Client: The target is a PEPxxWA-CTERM sorting domain-containing protein from Caulobacterales, possibly just one domain of it. The site is a surface of strands and neighbouring loops, which a 76-residue minibinder meets with two helices.

Target sequence: MKLRTSILAGGLALLLAGPALADITVLPGTAPGALDPVTLDAGPLDFFIDGTVGPSNTALTFTGAENLSVQGQKIVAATGTFNFLLFSLVNPTLTFTGAEFNLNAAANGTTSIFAYDQFGNGFGGVYALKAAGNNFFNVAAANGQHIQSIVVMSSAALDDIAQIRLGGVQALVPEPATWAMMILGFGGVGGLVRLRRRVQALA

Starting binder: LEEIKAKLREVHDAFPEYTETRLRTRDEAERSGRPLDEDELKREYKRKMDAAQARYDELIPQLLAAAEEDERRRRQ

Computed backbone of the complex, before any changes:
């Protein structure tokens, strides 16, 4: 009796405590699955670099804190090194489930990497960077979670980021109740925004 | 340890907020017909990111020390 009841309760407790609670992972190394290449667009010096995820042709933007350029499908800083990079999809209704990239560090040190899901939750940590050789990282979402953005903030100066890949690009699919609220809330949200901005005129 | 991780998360979270503010400022300049001073926007963005970097650099040694202490306790 206790054994059969314990097996069912233990099985349920084990499933709730398993890896399913870690929705997004950030790990050193290349991604285990197939990901799509990101083509970087050369353009004028700017804090933004545009890219395209093939074959979906999804637009992606990389944002730094200094002028960046593209050299040989690598993002480099115009002044030599950089420390910040934000990966985001241009269309905010799109998400992805996987990413891979190679950080080339000017010196040994550390970087923090956080991936943010569609709900604003951040996942990641602090990772070692080696000046000699590649520093590959992979980001993966599981169990119906999606990634909206990735932030890299490094204490070690970065020479470049290269070999950027994304996968699992898809539109956010709101819950049915959320879709109803979006449809009905178009007037309500617009009315609330107008009311907030026009409250001085109406009061 | 977890408190320091939360502070690092806050530093990371500031990045998207400034990007949104920059886009909103461009929209307002376009609507008003006033010229956009891109160099000033870049300087303001750079200043915020430099402040974020300084906070990050302060937190990293604290995180590493806390992680070392946590690891030591788990091995006891």
């Amino acid at each position: 009796m206790k054994l059969r009841t314990s097996i069912l309760a233990g099985g349920l407790a084990l499933l709730l405590a398993g890896p399913a609670l870690a929705d997004i992972t950030v790990l050193p190394g290349t991604a285990p699955g197939a990901l799509d290449p990101v083509t970087l667009d050369a353009g004028p010096l700017d804090f933004f670099i545009d890219g395209t995820v093939g074959p979906s042709n999804t637009a992606l933007t990389f944002t730094g804190a200094e002028n960046l350029s593209v050299q040989g499908q690598k993002i480099v800083a115009a002044t030599g090194t950089f420390n910040f990079l934000l990966f985001s999809l241009v269309n905010p209704t799109l998400t992805f489930t996987g990413a891979e990239f190679n950080l080339n560090a000017a010196a040994n040190g550390t970087t923090s990497i956080f991936a943010y899901d569609q709900f604003g939750n951040g996942f990641g940590g602090v990772y070692a960077l080696k000046a000699a050789g590649n520093n590959f990282f992979n980001v993966a979402a599981a169990n119906g979670q999606h990634i909206q953005s990735i932030v890299v903030m490094s204490s070690a100066a970065l020479d470049d980021i290269a070999q950027i890949r994304l996968g699992g690009v898809q539109a956010l699919v709101p819950e049915p109740a959320t879709w109803a609220m979006m449809i009905l809330g178009f007037g309500g949200v617009g009315g609330l925004v107008r009311l907030r901005r026009r409250v001085q005129a109406l009061a | 340890l977890e408190e320091i991780k939360a502070k690092l998360r806050e530093v990371h979270d500031a990045f998207p907020e400034y990007t949104e503010t920059r886009l909103r400022t461009r929209d307002e300049a376009e609507r008003s017909g006033r010229p956009l001073d891109e160099d000033e926007l870049k300087r303001e963005y750079k200043r915020k990111m430099d402040a974020a970097q300084a906070r990050y650099d302060e937190l990293i040694p604290q995180l590493l020390a806390a992680a070392e202490e946590d690891e030591r306790r788990r091995r006891q």

Consultant: The structures and binding effects here are a prediction model's informed guesses, not measurements.

Client: In the binder's first helix, Asp13 hydrogen-bonds to target Tyr116. What does Asp13 to Leu do?

Consultant: The predicted chance of binding is about the same. Leucine rests against Tyr116, and the binder shifts, gaining a salt bridge from its Arg26 to target Asp46. The new contacts may offset the lost hydrogen bond. The start remains the best design so far.

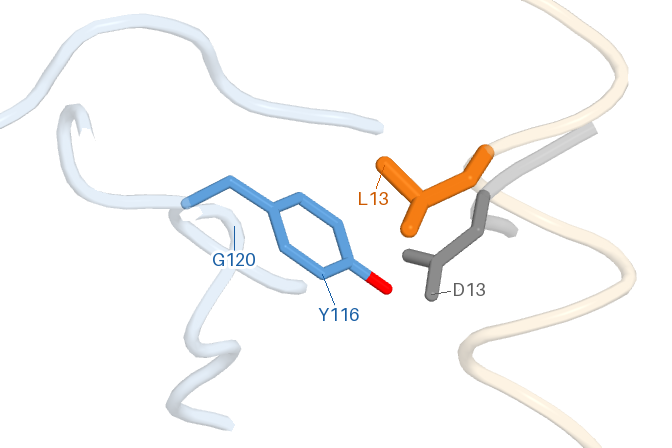
Binder Asp13 (gray) to Leu (orange), with target Tyr116 and Gly120 in blue. Dashes in these pictures mark polar contacts in a single prediction; the discussion ignores those that don't recur across predictions.

Client: Binder Leu8 grazes target Val126, and Lys46, on the second helix, grazes target Ala65. What about Leu8 to Trp with Lys46 to Phe?

Consultant: That design is less likely to bind, by the model, and has no reliable placement on the target. Large rings may not fit these margins, though neither replacement is isolated here.

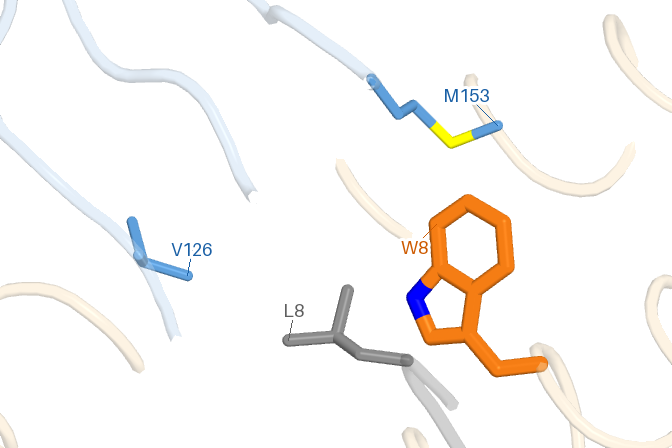
Leu8 to Trp, overlaid on the earlier pose, with target Val126 and Met153.

Client: Binder Tyr45 lies against target Phe47 and Ala65. How does Tyr45 to Arg fare?

Consultant: The model finds binding less likely and cannot settle on a pose. A flexible, charged side chain is probably a poor substitute for a ring on this nonpolar patch.

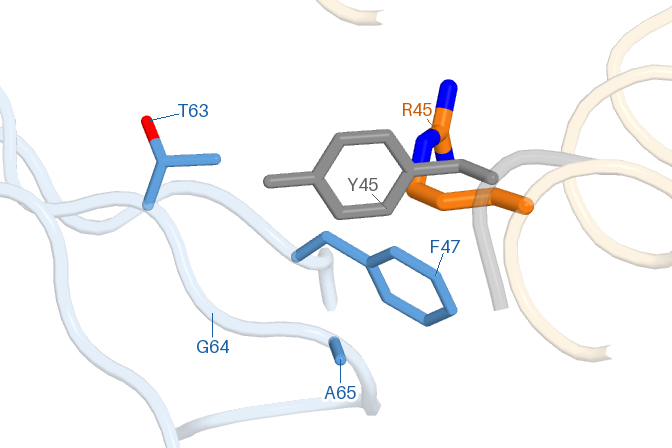
Tyr45 to Arg, overlaid on the earlier pose, with target Phe47, Gly64 and Ala65.

Client: And Asp13 to Ser, shortening the side chain that bonds to target Tyr116?

Consultant: Binding is predicted to be about as likely as before. Serine makes no lasting contact, so that hydrogen bond seems dispensable in the starting design.

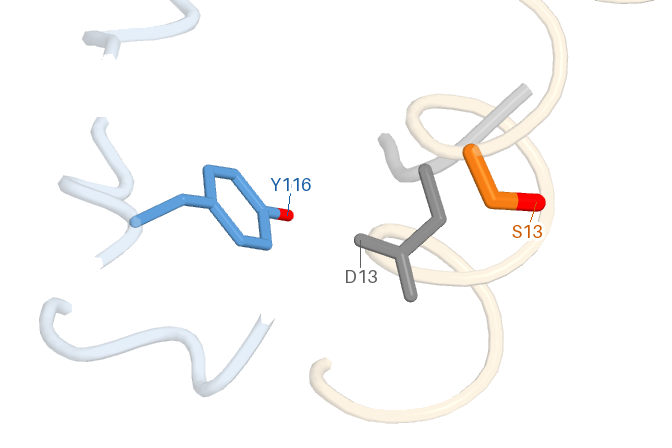
Asp13 to Ser, with target Tyr116.

Client: Binder Arg9 leans on target Phe114, while binder Lys42 forms a salt bridge with target Asp46 and touches Phe47. Suppose we combine Arg9 to Glu and Lys42 to Phe?

Consultant: By the model, binding becomes less likely, with no dependable pose. Phenylalanine cannot keep the salt bridge, a plausible cause, but the charge reversal at position 9 could also matter.

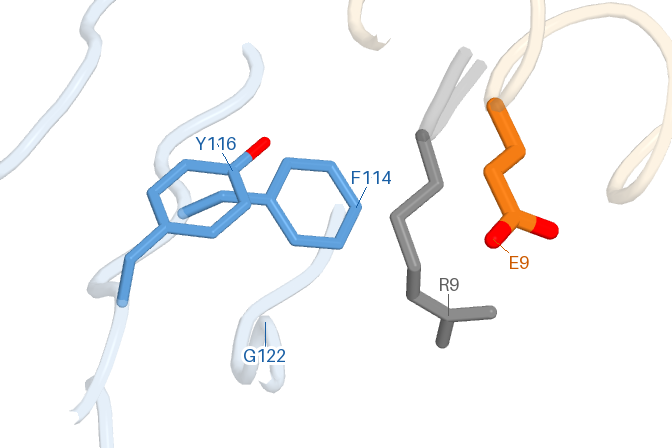
Arg9 to Glu, overlaid on the earlier pose, with target Phe114 and Tyr116.

Client: What about Lys46 to Trp alone, at that light contact with target Ala65?

Consultant: It is less likely to bind, says the model, which leaves its placement uncertain. Tryptophan may crowd the target loop, or lysine's charge may be useful there.

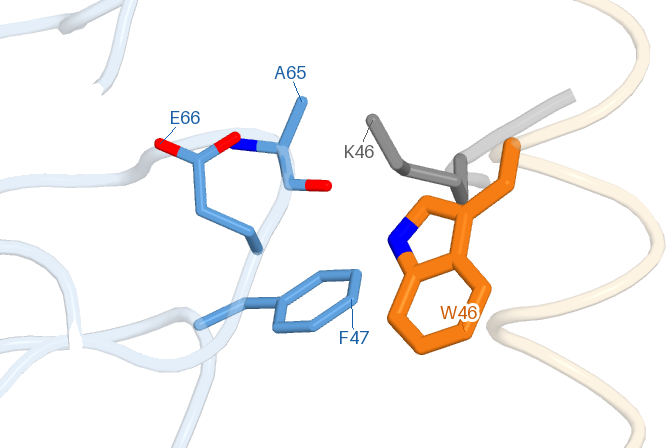
Lys46 to Trp, overlaid on the earlier pose, with target Phe47, Ala65 and Glu66.

Client: Further along the second helix, Leu63 touches target Val126. What happens with Leu63 to Arg?

Consultant: The modelled likelihood of binding hardly moves. Arginine gives up the contact, but the binder shifts so that its Ile4 meets Val126, perhaps compensating.

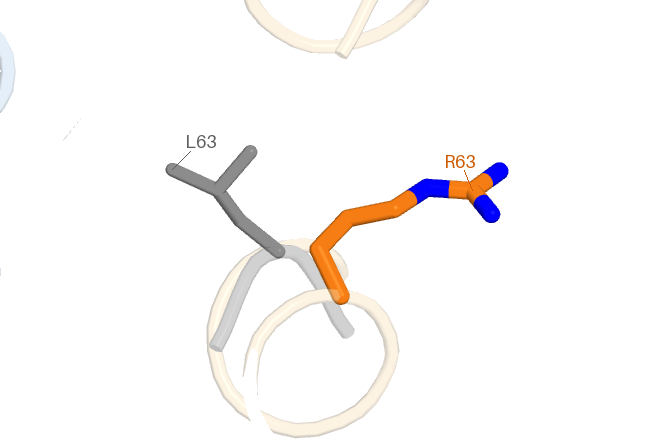
Leu63 to Arg, with the old binder overlaid on the new pose and no target residue close enough to draw.

Client: Binder Arg22 touches target Phe48. Binder Tyr56 sits against target Ser112 and Met153 through Ser155, hydrogen-bonding to the backbones of Ser112 and Met153. What of Arg22 to Lys with Tyr56 to Phe?

Consultant: The model rates this about equally likely to bind. Lysine still reaches Phe48, and phenylalanine keeps tyrosine's neighbours without the hydrogen bonds, suggesting that the ring matters more than its hydroxyl.

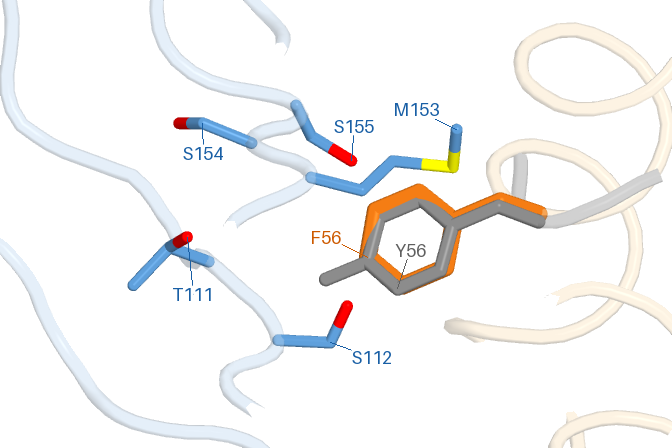
Tyr56 to Phe, old binder overlaid on the new pose, with target Ser112, Met153 and Ser155.

Client: How about Lys46 to Tyr, beside target Ala65?

Consultant: Binding is less likely in the prediction, and no clear pose emerges. Phenylalanine, tryptophan and tyrosine here all accompany a setback, so this edge appears to suit flexible lysine better than a ring.

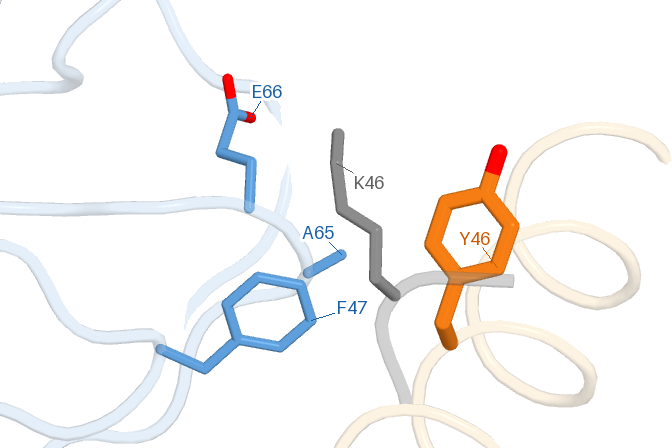
Lys46 to Tyr, with target Phe47, Ala65 and Glu66.

Client: Still on the starting binder, Glu20 in the first helix has no consistent target contact. What does Glu20 to Phe give?

Consultant: A design far more likely to bind, by the model. The ring lies on target Leu86 and Ser88, and a shift brings binder Pro16 onto target Val151 and binder Thr19 onto target Thr63. Phenylalanine probably covers strand surface that a charged glutamate cannot comfortably bury. This becomes the best design so far.

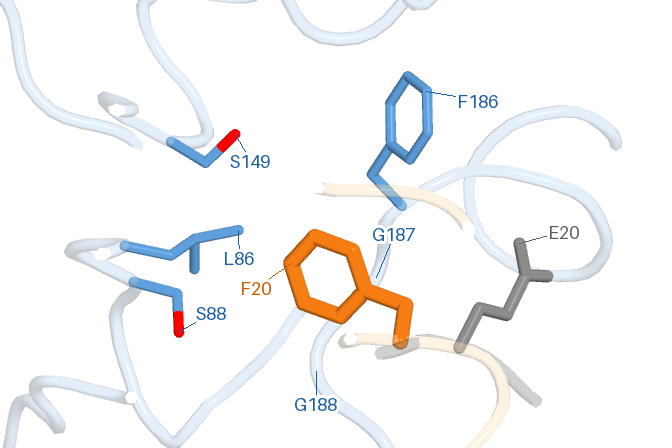
Glu20 to Phe, old binder overlaid on the new pose, with target Leu86, Ser88 and Ser149.

Client: With Phe20 kept, what about Asp13 to Trp, at the hydrogen bond to target Tyr116?

Consultant: The model makes binding far less likely and offers no trustworthy pose. Leucine and serine are tolerated in the starting design, so bulk is the likelier problem, although the hydrogen bond may matter more in the shifted pose.

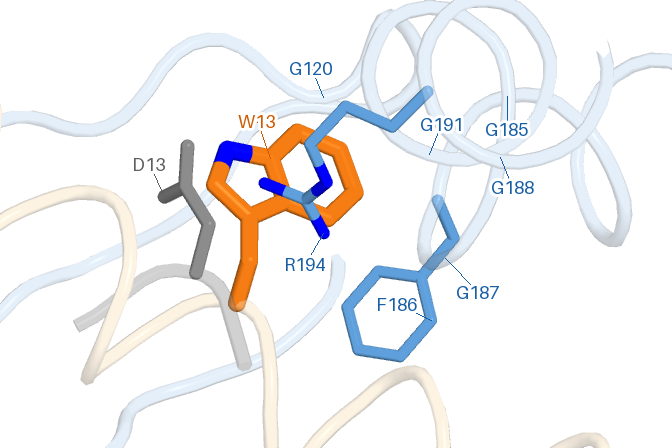
Asp13 to Trp, with target Gly120, Phe186 and Arg194.

Client: Binder Pro16 now nestles against target Tyr116 and Val151. And Pro16 to Val?

Consultant: That lowers the predicted chance of binding. Valine touches target Phe186 instead, and binder Asp13 loses its bond to Tyr116 as the pose moves. Proline often disrupts helices, but its compact ring seems to fit this spot.

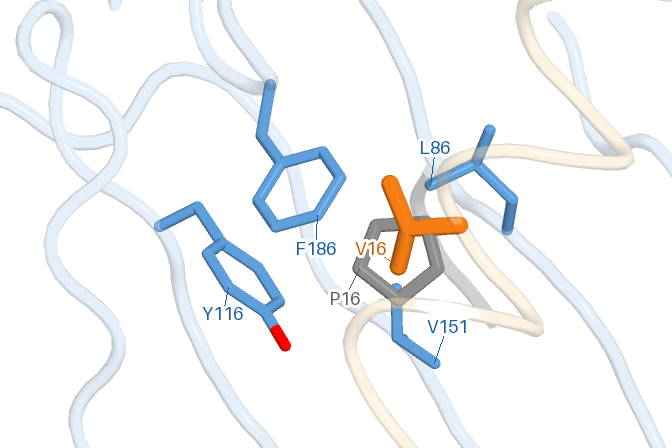
Pro16 to Val, with target Tyr116, Val151 and Phe186.

Client: Binder Arg31 has no stable target partner, whereas Lys42 pairs with target Asp46. How does Arg31 to Leu with Lys42 to Tyr do?

Consultant: It is far less likely to bind, according to the model, and its pose is unresolved. Both designs with a ring replacing Lys42 fall behind, which points to the salt bridge, though each carries a second replacement.

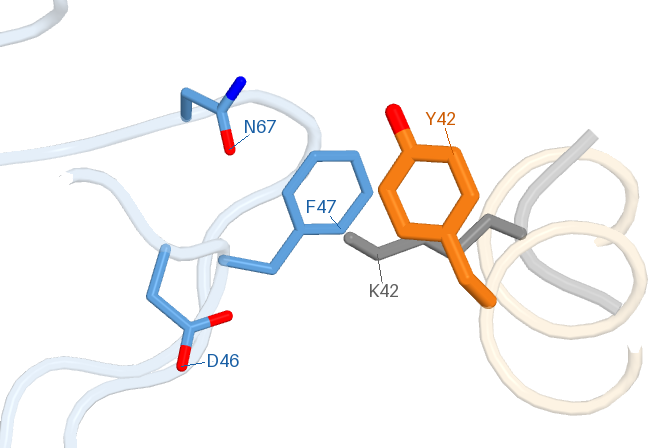
Lys42 to Tyr, with target Asp46, Phe47 and Asn67.

Client: Binder His12 hydrogen-bonds to target Ser112 and touches Phe114. What comes of His12 to Met?

Consultant: Binding becomes far more likely, by the model. Methionine spreads across target Ser112, Phe114, Val151 and Met153, and the binder's backbone at positions 12 and 13 hydrogen-bonds to target Tyr116. A pliable, nonpolar chain probably suits this mostly greasy patch better than polar histidine. Met12 joins Phe20 in the best design so far.

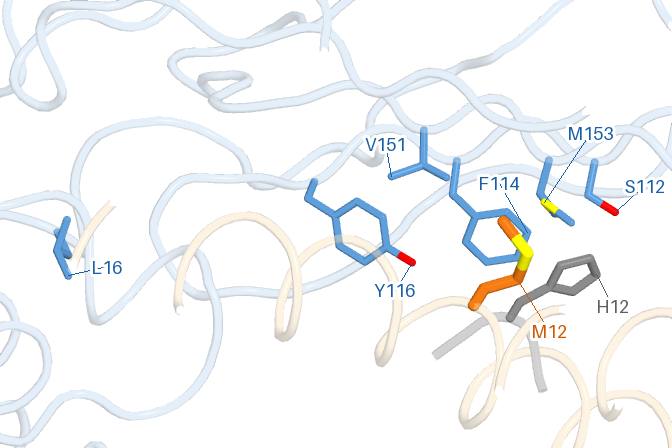
His12 to Met, with target Ser112, Phe114, Tyr116, Val151 and Met153.

Client: Binder Ser32 makes no regular contact, while Tyr56 bonds to target Ser112 and Met153. What about Ser32 to Val with Tyr56 to Leu?

Consultant: The model judges that far less likely to bind. Val32 stays unengaged, and Leu56 keeps only Met153. The pose shifts, and binder Asp13 loses its bonds to target Tyr116. Losing the flat ring at 56 is the likelier cause, but the pairing leaves that unproven.

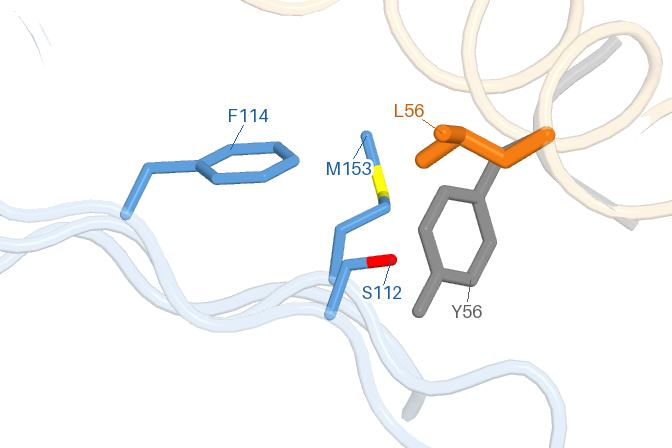
Tyr56 to Leu, old binder overlaid on the new pose, with target Ser112, Phe114 and Met153.

Client: Binder Arg31 still lacks a partner, and Leu63 now only brushes target Val126. Suppose we make Arg31 to Ala and Leu63 to Glu?

Consultant: The design comes out less likely to bind in the model. Ala31 makes no steady contact and Glu63 still brushes Val126, so the contacts do not explain the drop.

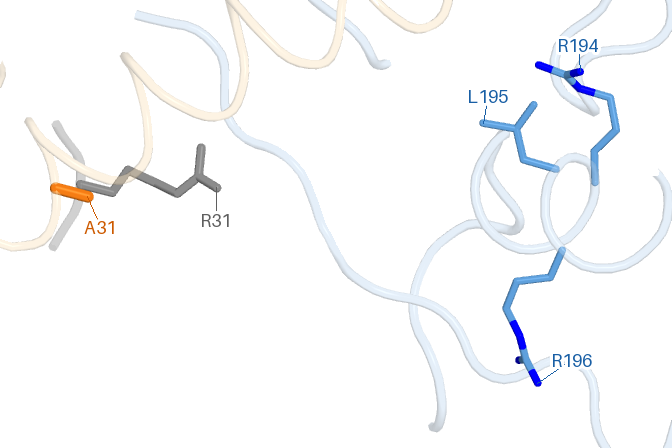
Arg31 to Ala, with target Arg194, Leu195 and Arg196.

Client: Binder Arg22 now just skims target Asp46 and Phe47, and Tyr56 holds target Ser112, Met153 and Ser155. What does Arg22 to Met with Tyr56 to His do?

Consultant: By the model, it is more likely to bind, and both replacements are kept. Met22 settles on target Phe48, while His56 hydrogen-bonds to Ser112 and lies against Met153. Methionine plausibly suits the aromatic surface, and histidine preserves a ring with a polar group, but neither can take sole credit.

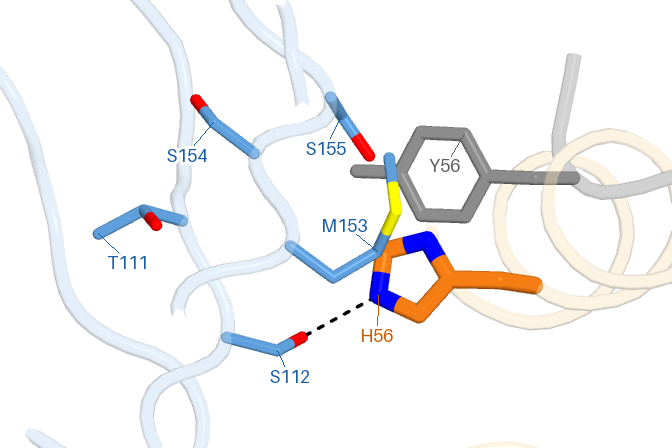
Tyr56 to His, with target Ser112, Met153 and Ser155.

Client: Which design is best overall?

Consultant: The one with His12 to Met, Glu20 to Phe, Arg22 to Met and Tyr56 to His. The model is confident of its interface and rates it far more likely to bind than the start.

Its sequence: LEEIKAKLREVMDAFPEYTFTMLRTRDEAERSGRPLDEDELKREYKRKMDAAQARHDELIPQLLAAAEEDERRRRQ

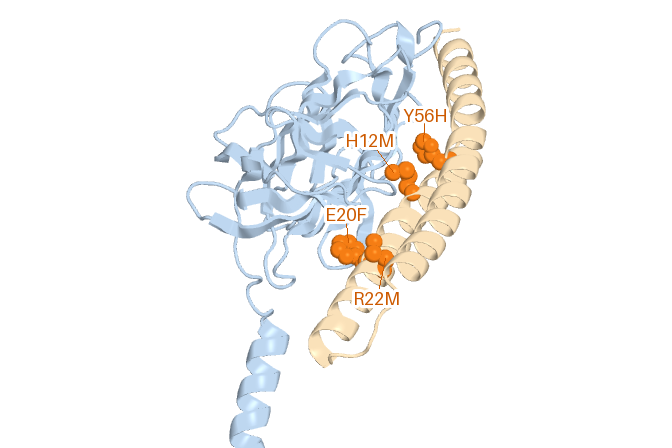
The whole complex, target pale blue and binder pale orange, with side chains that differ from the start as orange spheres.

Client: So what does this target want from a binder?

Consultant: The predictions favor nonpolar side chains along the first helix, facing the target's strands. The clearest cases are methionine at 12, on target Phe114 and Met153, and phenylalanine at 20, on target Leu86. Between them, proline is preferred to valine at 16, and methionine at 22 may help against target Phe48.

On the second helix, they favor tyrosine at 45 against target Phe47 and, judging from paired replacements, lysine at 42 opposite target Asp46 and a ring at 56 beside target Ser112 and Met153. They argue against tryptophan at 13, arginine at 45 and aromatic residues at 46, and less certainly against rings at 42 and leucine at 56. Added bulk appears to pay only where the target offers a surface that fits it.